Researcher: The target is the anti-sigma factor antagonist from Carbonactinospora thermoautotrophica.

Target sequence: MATVRSRGRGLAVVSVHGELDLSTAPQLRLLLCETIALARRDGPPTVVVDLADVPFADISGLDAVAGVVPAVRACGGRLRVARATPQIRRLLDLVPMPALLPLYDEVEQALEVV

Starting antibody Fv, numbered sequentially along each chain: VH: QVQLVQSGAEVKKPGSSVKVSCKASGYTNPFGVMHWVRQAPGQGLEWMGWILTELGITQYNEKFKGRVTITADKSTSTAYMELSSLRSEDTAVYYCARVDWLFQYWGQGTTVTVSS VL: DIQMTQSPSSLSASVGDRVTITCKASQNIEGYLAWYQQKPGKAPKSLISSANYLESGVPSRFSGSGSGTDFTLTISSLQPEDFATYFCQQYNRGTLTFGQGTKVEIK

The predicted pose of the binder on its target:
């Protein structure tokens, strides 16, 4: 399950709760795409996915997050990840995802636009 | 495995329109960006536009603004590109392409010939 | 728009040669760069994504490097089947843009 908070000017935070796997991925993907579409109305979207409350993810679950990167990039924006657990960080090391999916220790760091 | 299959070759007269289809299969992520790209004989690749298929959001290359329309039919997993007011310089191979986070997938191409 | 400039526009090389093709972006595209191979009459074939990620089924003689604005495709030992045109393509933001292509001819 996830909650969305808009921060204005194309900024949004999506806080994910619970396990991120094949069974939960479709709903998260839809929510992320809807968040991108709404944020785009206010400028190039910056969407931060907060994973602090995700104790476990598998590759299918991470694909839900990474899979929207092309959409956010087409809209001129960025997708960022905050507070990924050690288990999730290790999964990300197995693919070339860090170049496409920047990781941050804190949500506020991920919200800073560079 | 993602596969993109395009409609067949077309021969068109100047001033007419062409509509090329691109049927997708094997999606693991239903929310994707489908691009349309063309290549004139002996030339490089030229981006025409994209559609976010589930939401219908589009963006077009300004070169084609007013002549290109990109649509999608989610029930058949098919994207379409329509180019109107055809000219001889629109003779090209037209490709659909889907961008994934690891891979980019291309259709086989559709040759459109515009001749009087 | 982000302009992509390839060098060289063409080259001739022998089987076994090391071939290097460069691609320069007009602005920072981080690592959102792909390399394609295209043979006459065929659709482009993806070789490398994310600047350095070798696509499945692509021979290990192909490699990519670079970030920011400067990128390189390397063929460590050219084979007869590598005769083709090679394109770089950015997908960082907004539109897709392509390099003009590099034609590799085998002597």
């Amino acid at each position: 399950m996830a909650t969305v908070r808009s921060r204005g000017r194309g900024l949004a935070v999506v806080s994910v709760h619970g396990e991120l796997d094949l069974s939960t991925a479709p709903q998260l993907r839809l929510l992320l795409c809807e968040t991108i579409a709404l944020a785009r109305r206010d400028g190039p979207p910056t969407v931060v996915v907060d994973l602090a409350d995700v104790p476990f993810a598998d590759i299918s679950g991470l694909d839900a997050v990474a899979g929207v990167v092309p959409a956010v990039r087409a809209c001129g924006g960025r997708l960022r990840v905050a507070r990924a657990t050690p288990q999730i960080r290790r999964l990300l090391d197995l693919v070339p995802m860090p170049a496409l999916l920047p990781l941050y220790d804190e949500v506020e760091q991920a919200l800073e636009v560079v | 495995q993602v596969q993109l299959v395009q409609s067949g070759a077309e021969v068109k007269k100047p001033g007419s329109s062409v509509k090329v289809s691109c049927k997708a299969s094997g999606y693991t992520n239903p929310f994707g960006v489908m691009h349309w790209v063309r290549q004139a004989p002996g030339q490089g690749l030229e981006w025409m536009g994209w559609i976010l298929t589930e939401l219908g959001i589009t963006q077009y290359n300004e070169k084609f603004k007013g002549r290109v329309t990109i649509t999608a039919d989610k029930s058949t997993s098919t994207a379409y590109m329509e180019l109107s007011s055809l000219r001889s310089e629109d003779t090209a191979v037209y490709y659909c392409a889907r961008v994934d986070w690891l891979f980019q997938y291309w259709g086989q191409g559709t040759t459109v010939t515009v001749s009087s | 728009d982000i302009q992509m400039t390839q060098s060289p526009s063409s080259l001739s090389a022998s089987v076994g040669d090391r071939v290097t093709i460069t691609c320069k972006a007009s602005q920072n595209i981080e690592g959102y760069l792909a390399w394609y191979q295209q043979k006459p009459g065929k659709a482009p074939k993806s070789l490398i994504s994310s600047a350095n990620y070798l696509e499945s089924g692509v021979p290990s003689r192909f490699s990519g490097s670079g970030s920011g604005t400067d990128f390189t495709l390397t063929i460590s030992s050219l084979q007869p089947e590598d005769f083709a045109t090679y394109f770089c393509q950015q997908y960082n933001r907004g539109t897709l843009t392509f390099g003009q292509g590099t034609k590799v001819e085998i002597k």

Modeller: Every structure and binding outcome here comes from computation, not measurement.

Researcher: What happens with heavy-chain L52I and W101F together?

Modeller: The variant is predicted to bind better and becomes the current lead. Heavy-chain I52 rests against target A71, as the leucine does. In CDR-H3, F101 gives up the tryptophan's hydrogen bond to target D63 and its contact with V95, keeps A66 and M97, and adds V69 and L100. A smaller ring may suit this nonpolar patch, but neither mutation can be credited alone.

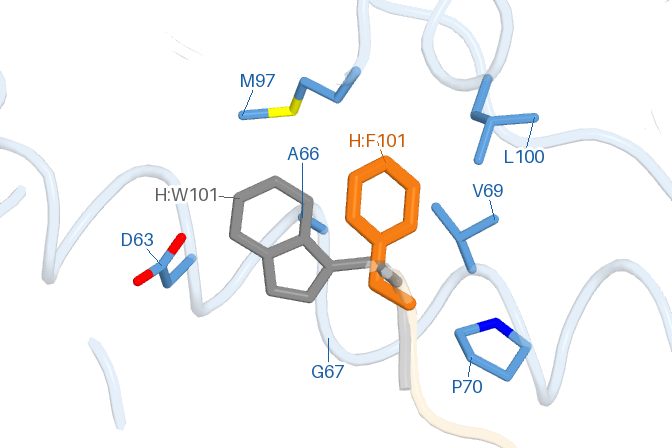
Heavy-chain W101F near target D63, A66, V69, M97 and L100, with the old side chain gray, the new one orange and target residues blue. The close-ups each come from a single predicted structure, whose polar contacts are dashed; the discussion ignores those that don't recur across predictions.

Researcher: And light-chain N92S?

Modeller: Predicted affinity holds steady, so the current lead stays. Both residues hydrogen-bond to target R73 through backbone and side chain, which suggests either small polar group can do this job in CDR-L3.

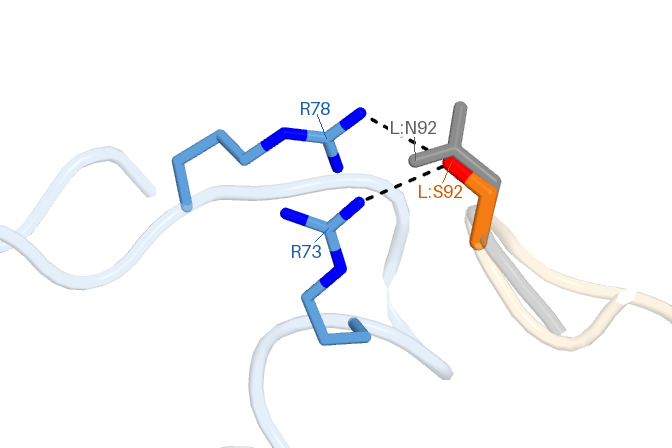
Light-chain N92S beside target R73 and R78.

Researcher: What does heavy-chain Y27D do?

Modeller: It ranks about the same and is not kept. The CDR-H1 tyrosine only grazes target R29, and the aspartate makes no lasting contact. An acid near an arginine does not necessarily form a salt bridge.

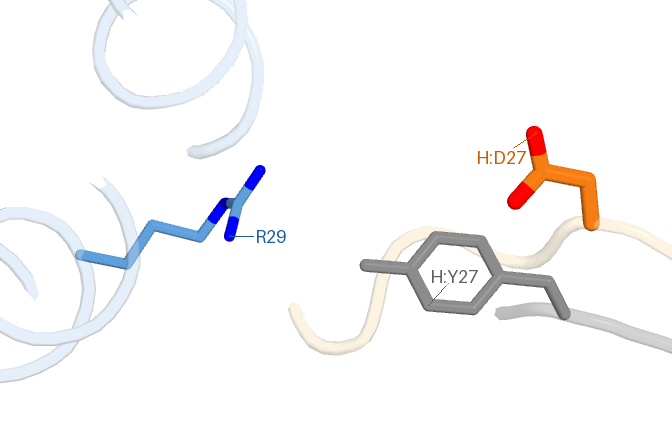
Heavy-chain Y27D with target R29.

Researcher: How about light-chain R93L?

Modeller: The prediction is essentially unchanged, and the arginine stays. Light-chain R93 sits close to the like charges of target R73 and R78, whereas leucine is neutral and lies against R73 and G76. The repulsion may cost little at this spot.

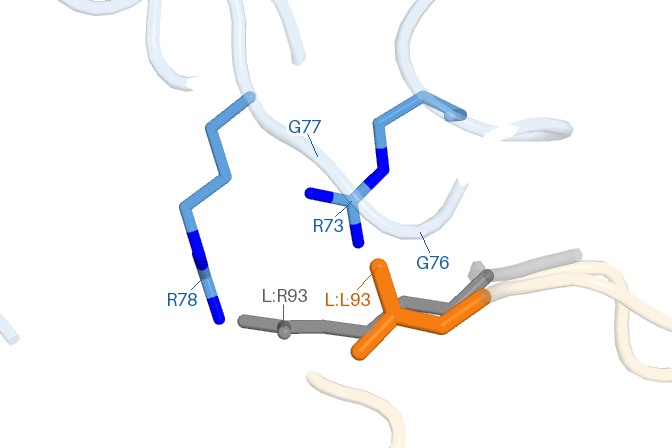
Light-chain R93L near target R73, G76, G77 and R78.

Researcher: Next, heavy-chain F31Y with light-chain G94I?

Modeller: This pair ranks far worse, with no reliable bound arrangement, and is dropped. In the current lead, heavy-chain F31 leans on target R29 and C33, while light-chain G94 makes a backbone-to-backbone hydrogen bond with target R73. Isoleucine could crowd that close approach, or the tyrosine hydroxyl could fit poorly. The variant cannot separate the two.

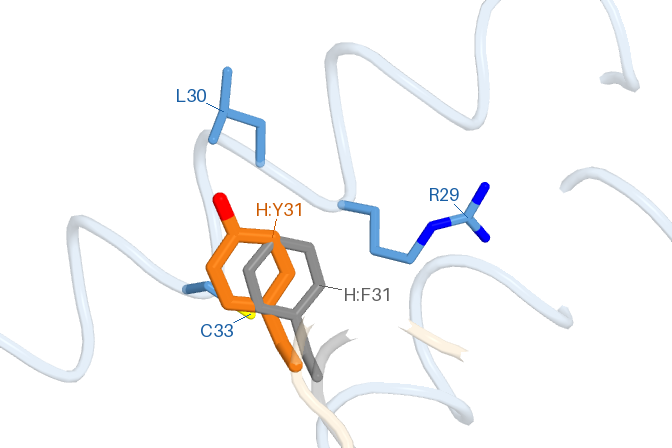
Heavy-chain F31Y with target R29, L30 and C33.

Researcher: What about heavy-chain F101I plus light-chain N92D?

Modeller: They come out level in the prediction, so neither is carried forward. Heavy-chain I101 keeps target A66 and L100, trading V69 and M97 for P70. Light-chain D92 forms salt bridges with target R73 and R78, and light-chain G94 gains a backbone hydrogen bond to A74. The mutations may offset each other, or both may be neutral.

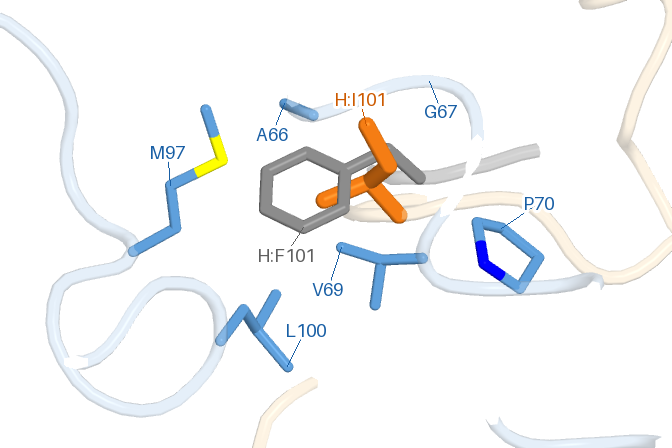
Heavy-chain F101I among target A66, V69, P70, M97 and L100.

Researcher: And heavy-chain F31N?

Modeller: Predicted affinity falls, and the phenylalanine stays. Asparagine still touches target R29 and C33. Heavy-chain P30 gains contact with R29, while F101 loses target V69. A polar amide is probably a poorer partner for the cysteine and the arginine's hydrocarbon stem.

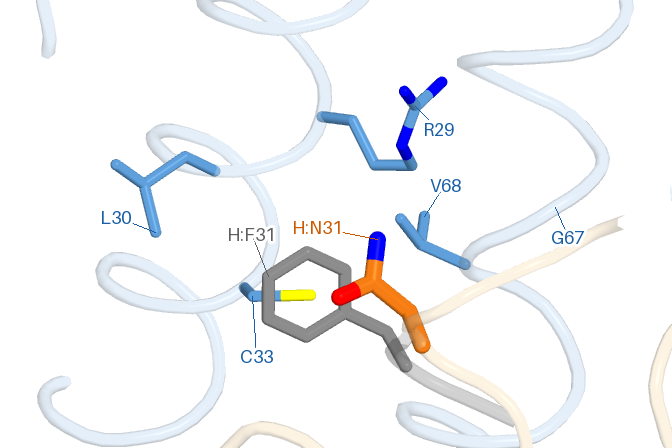
Heavy-chain F31N near target R29, L30 and C33.

Researcher: How does heavy-chain L102V fare?

Modeller: It is predicted to bind about as well and is set aside. The CDR-H3 leucine meets target P96, and the shorter valine makes no stable contact, so that interaction seems to contribute little.

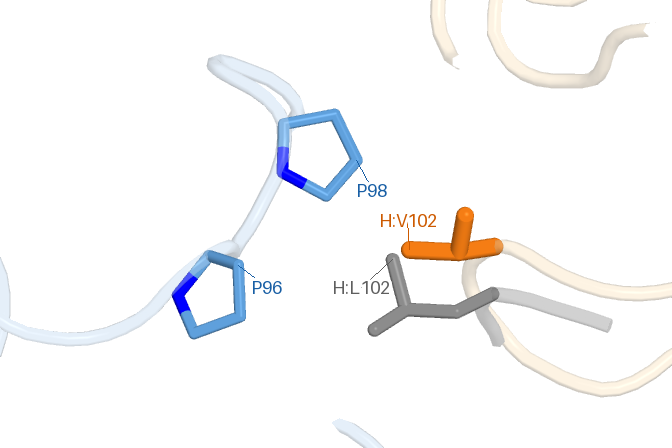
Heavy-chain L102V with target P96 and P98.

Researcher: What about Q59F and D100F, both heavy-chain?

Modeller: The variant comes out far behind in the prediction and is discarded. Q59 in CDR-H2 only brushes target A74, as D100 in CDR-H3 does P70. Neither phenylalanine settles against the target, and heavy-chain N29 loses its packing on G67. The rings might disturb the loops, but the contacts do little to explain so large a loss.

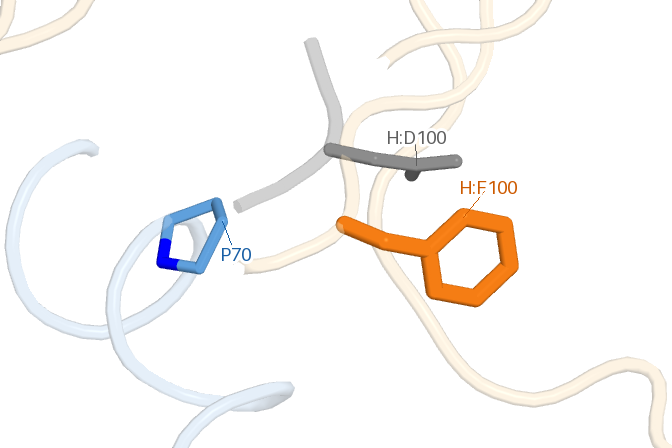
Heavy-chain D100F with target P70.

Researcher: And light-chain R93Q?

Modeller: Its ranking hardly moves, leaving the current lead in place. Glutamine removes the positive charge and just skims target R73, while heavy-chain F101 loses target A66. As with leucine, neutralizing this position brings no predicted benefit.

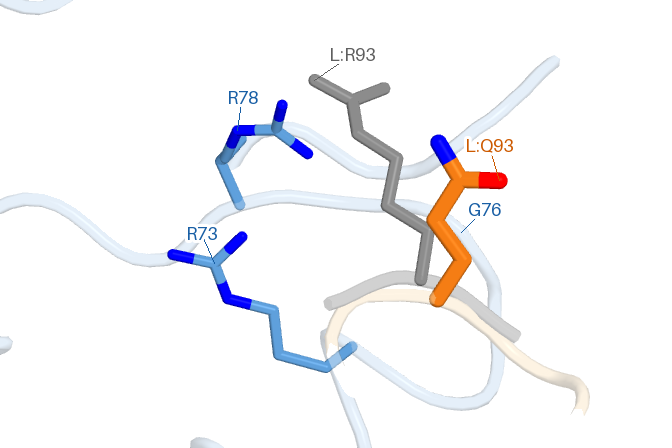
Light-chain R93Q near target R73, G76 and R78.

Researcher: What does light-chain S50D do?

Modeller: Predicted affinity rises, making this the current lead. The CDR-L2 serine scarcely reaches target L100, but aspartate forms a salt bridge with R73. Heavy-chain V99 also gains packing on target P70, and F101 swaps V69 for G67. The likely reason for the gain is that an almost idle position now complements the target's positive charge.

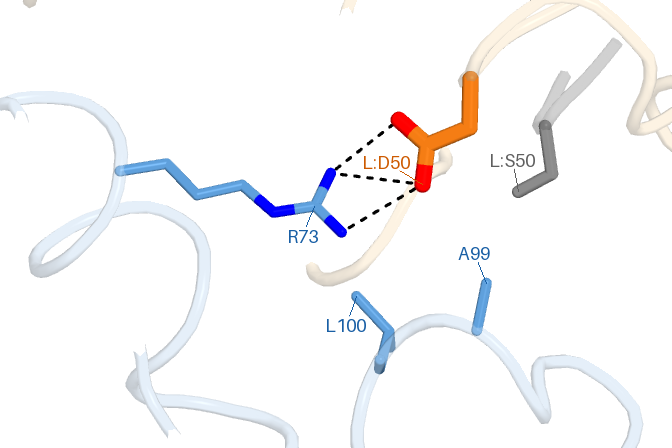
Light-chain S50D with target R73, A99 and L100.

Researcher: Then heavy-chain F103Y with light-chain D50S?

Modeller: That ranks far worse, so both are rejected. Serine gives up the salt bridge to target R73. Heavy-chain V99 loses target P70, F101 loses G67, and light-chain Y32 loses a hydrogen bond to R78. Undoing the previous gain probably explains part of the drop. Heavy-chain residue 103 has no sustained target contact in either form, so any further cost from it is likely indirect.

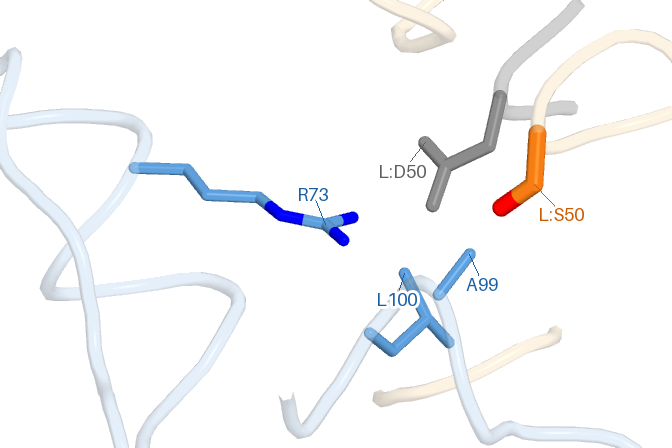
Light-chain D50S with target R73, A99 and L100.

Researcher: How about heavy-chain I52N?

Modeller: It is predicted to bind far more weakly, with no trustworthy binding pose, and isoleucine is retained. Leucine and isoleucine both cover target A71. An alanine methyl offers an amide no hydrogen-bond partner, so this CDR-H2 position appears to need a hydrophobic side chain.

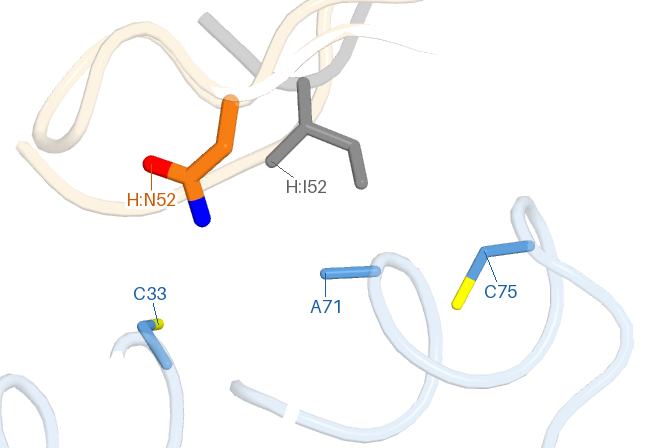
Heavy-chain I52N with target C33, A71 and C75.

Researcher: And heavy-chain D100V together with L102W?

Modeller: The pair is predicted to bind worse and is not adopted. V100 only grazes target P70, like the aspartate. W102 keeps the contacts that leucine now has with target M97 and L100, and adds P96. The contacts do not explain the decline. Both variants that replace heavy-chain D100 fall behind, hinting that it supports the loop, although each carries a second mutation.

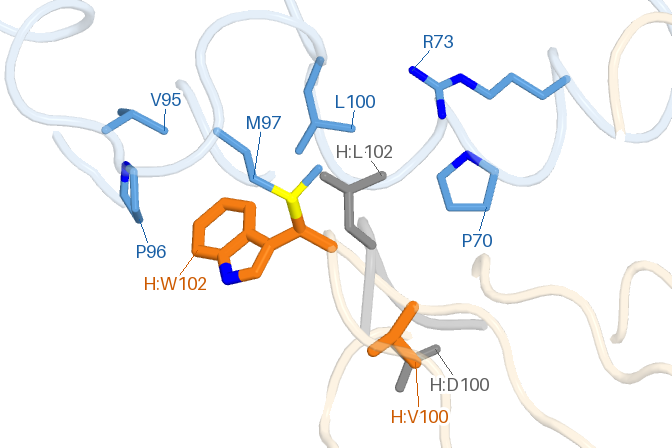
Heavy-chain D100V and L102W near target P70, P96, M97 and L100.

Researcher: What happens with heavy-chain F101V?

Modeller: Predicted binding stays about the same, and the current lead stands. Phenylalanine lies against target A66, G67 and L100, whereas valine only lightly touches A66, P70 and L100. This patch evidently tolerates nonpolar side chains of quite different sizes.

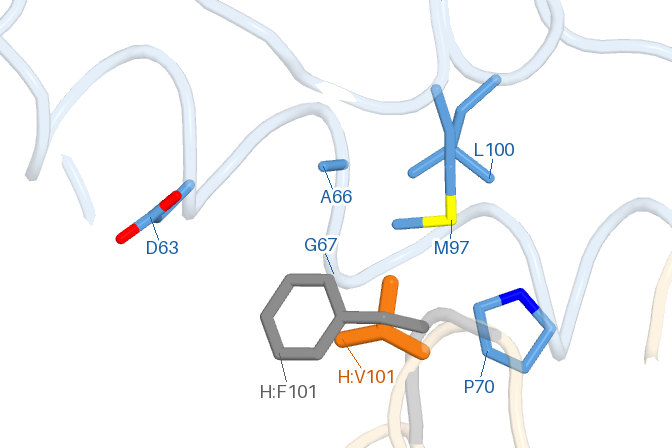
Heavy-chain F101V among target A66, G67, P70 and L100.

Researcher: And heavy-chain F31I?

Modeller: It comes out ahead in the prediction and becomes the current lead. Isoleucine keeps target R29 and C33, heavy-chain P30 gains R29, and the backbone of light-chain N92 gains a hydrogen bond to target R78. The P30 contact also appears with F31N, which ranks worse, so it is unlikely to be the whole reason. A compact hydrophobic side chain may simply fit this helix better than a ring or an amide.

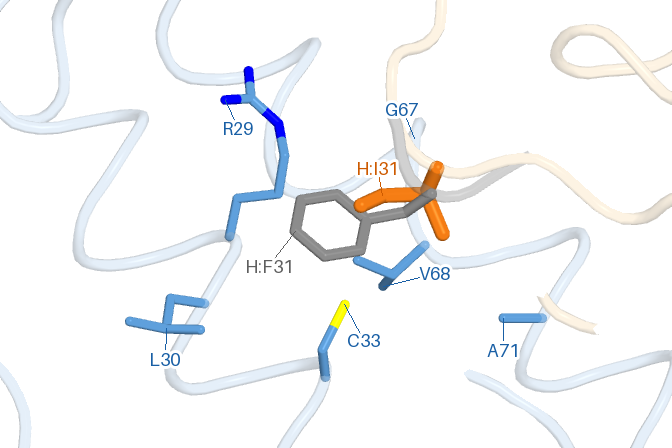
Heavy-chain F31I near target R29, L30, C33 and A71.

Researcher: Which design is best overall?

Modeller: That last variant, which is predicted to bind far better than the start and has a confidently modelled interface. It carries heavy-chain F31I, L52I and W101F, plus light-chain S50D.

Final sequence: VH: QVQLVQSGAEVKKPGSSVKVSCKASGYTNPIGVMHWVRQAPGQGLEWMGWIITELGITQYNEKFKGRVTITADKSTSTAYMELSSLRSEDTAVYYCARVDFLFQYWGQGTTVTVSS VL: DIQMTQSPSSLSASVGDRVTITCKASQNIEGYLAWYQQKPGKAPKSLISDANYLESGVPSRFSGSGSGTDFTLTISSLQPEDFATYFCQQYNRGTLTFGQGTKVEIK

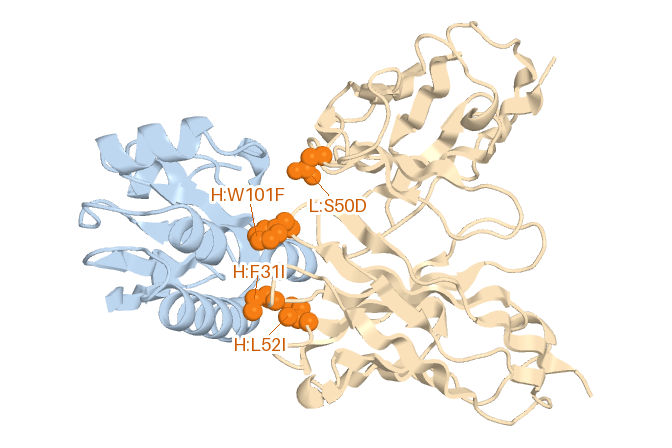
The final complex, with the target pale blue, the binder pale orange and side chains that differ from the start shown as orange spheres.

Researcher: What does this target want from a binder?

Modeller: The predictions favor a hydrophobic heavy-chain surface against the target's helices. The clearest preferences are for isoleucine at heavy-chain 31, on target R29 and C33, and an aliphatic side chain at 52, on A71. Heavy-chain 101 accepts various nonpolar residues near target A66 and L100. Heavy-chain V33, W50, L55, I57 and V99 extend this surface, though no variant changes them.

On the light-chain side, the predictions favor acidic and hydrogen-bonding groups facing the target's arginines, above all D50 against R73, with E30, Y32 and N92 engaging R78. Extra charge pairing is not automatically rewarded, and neutralizing light-chain R93 makes little difference.

They argue against asparagine at heavy-chain 31 or 52, and against giving up light-chain D50. More tentatively, because the evidence comes from paired mutations, they favor keeping heavy-chain D100 and F103 and light-chain G94, and avoiding added bulk at heavy-chain 59 and 102.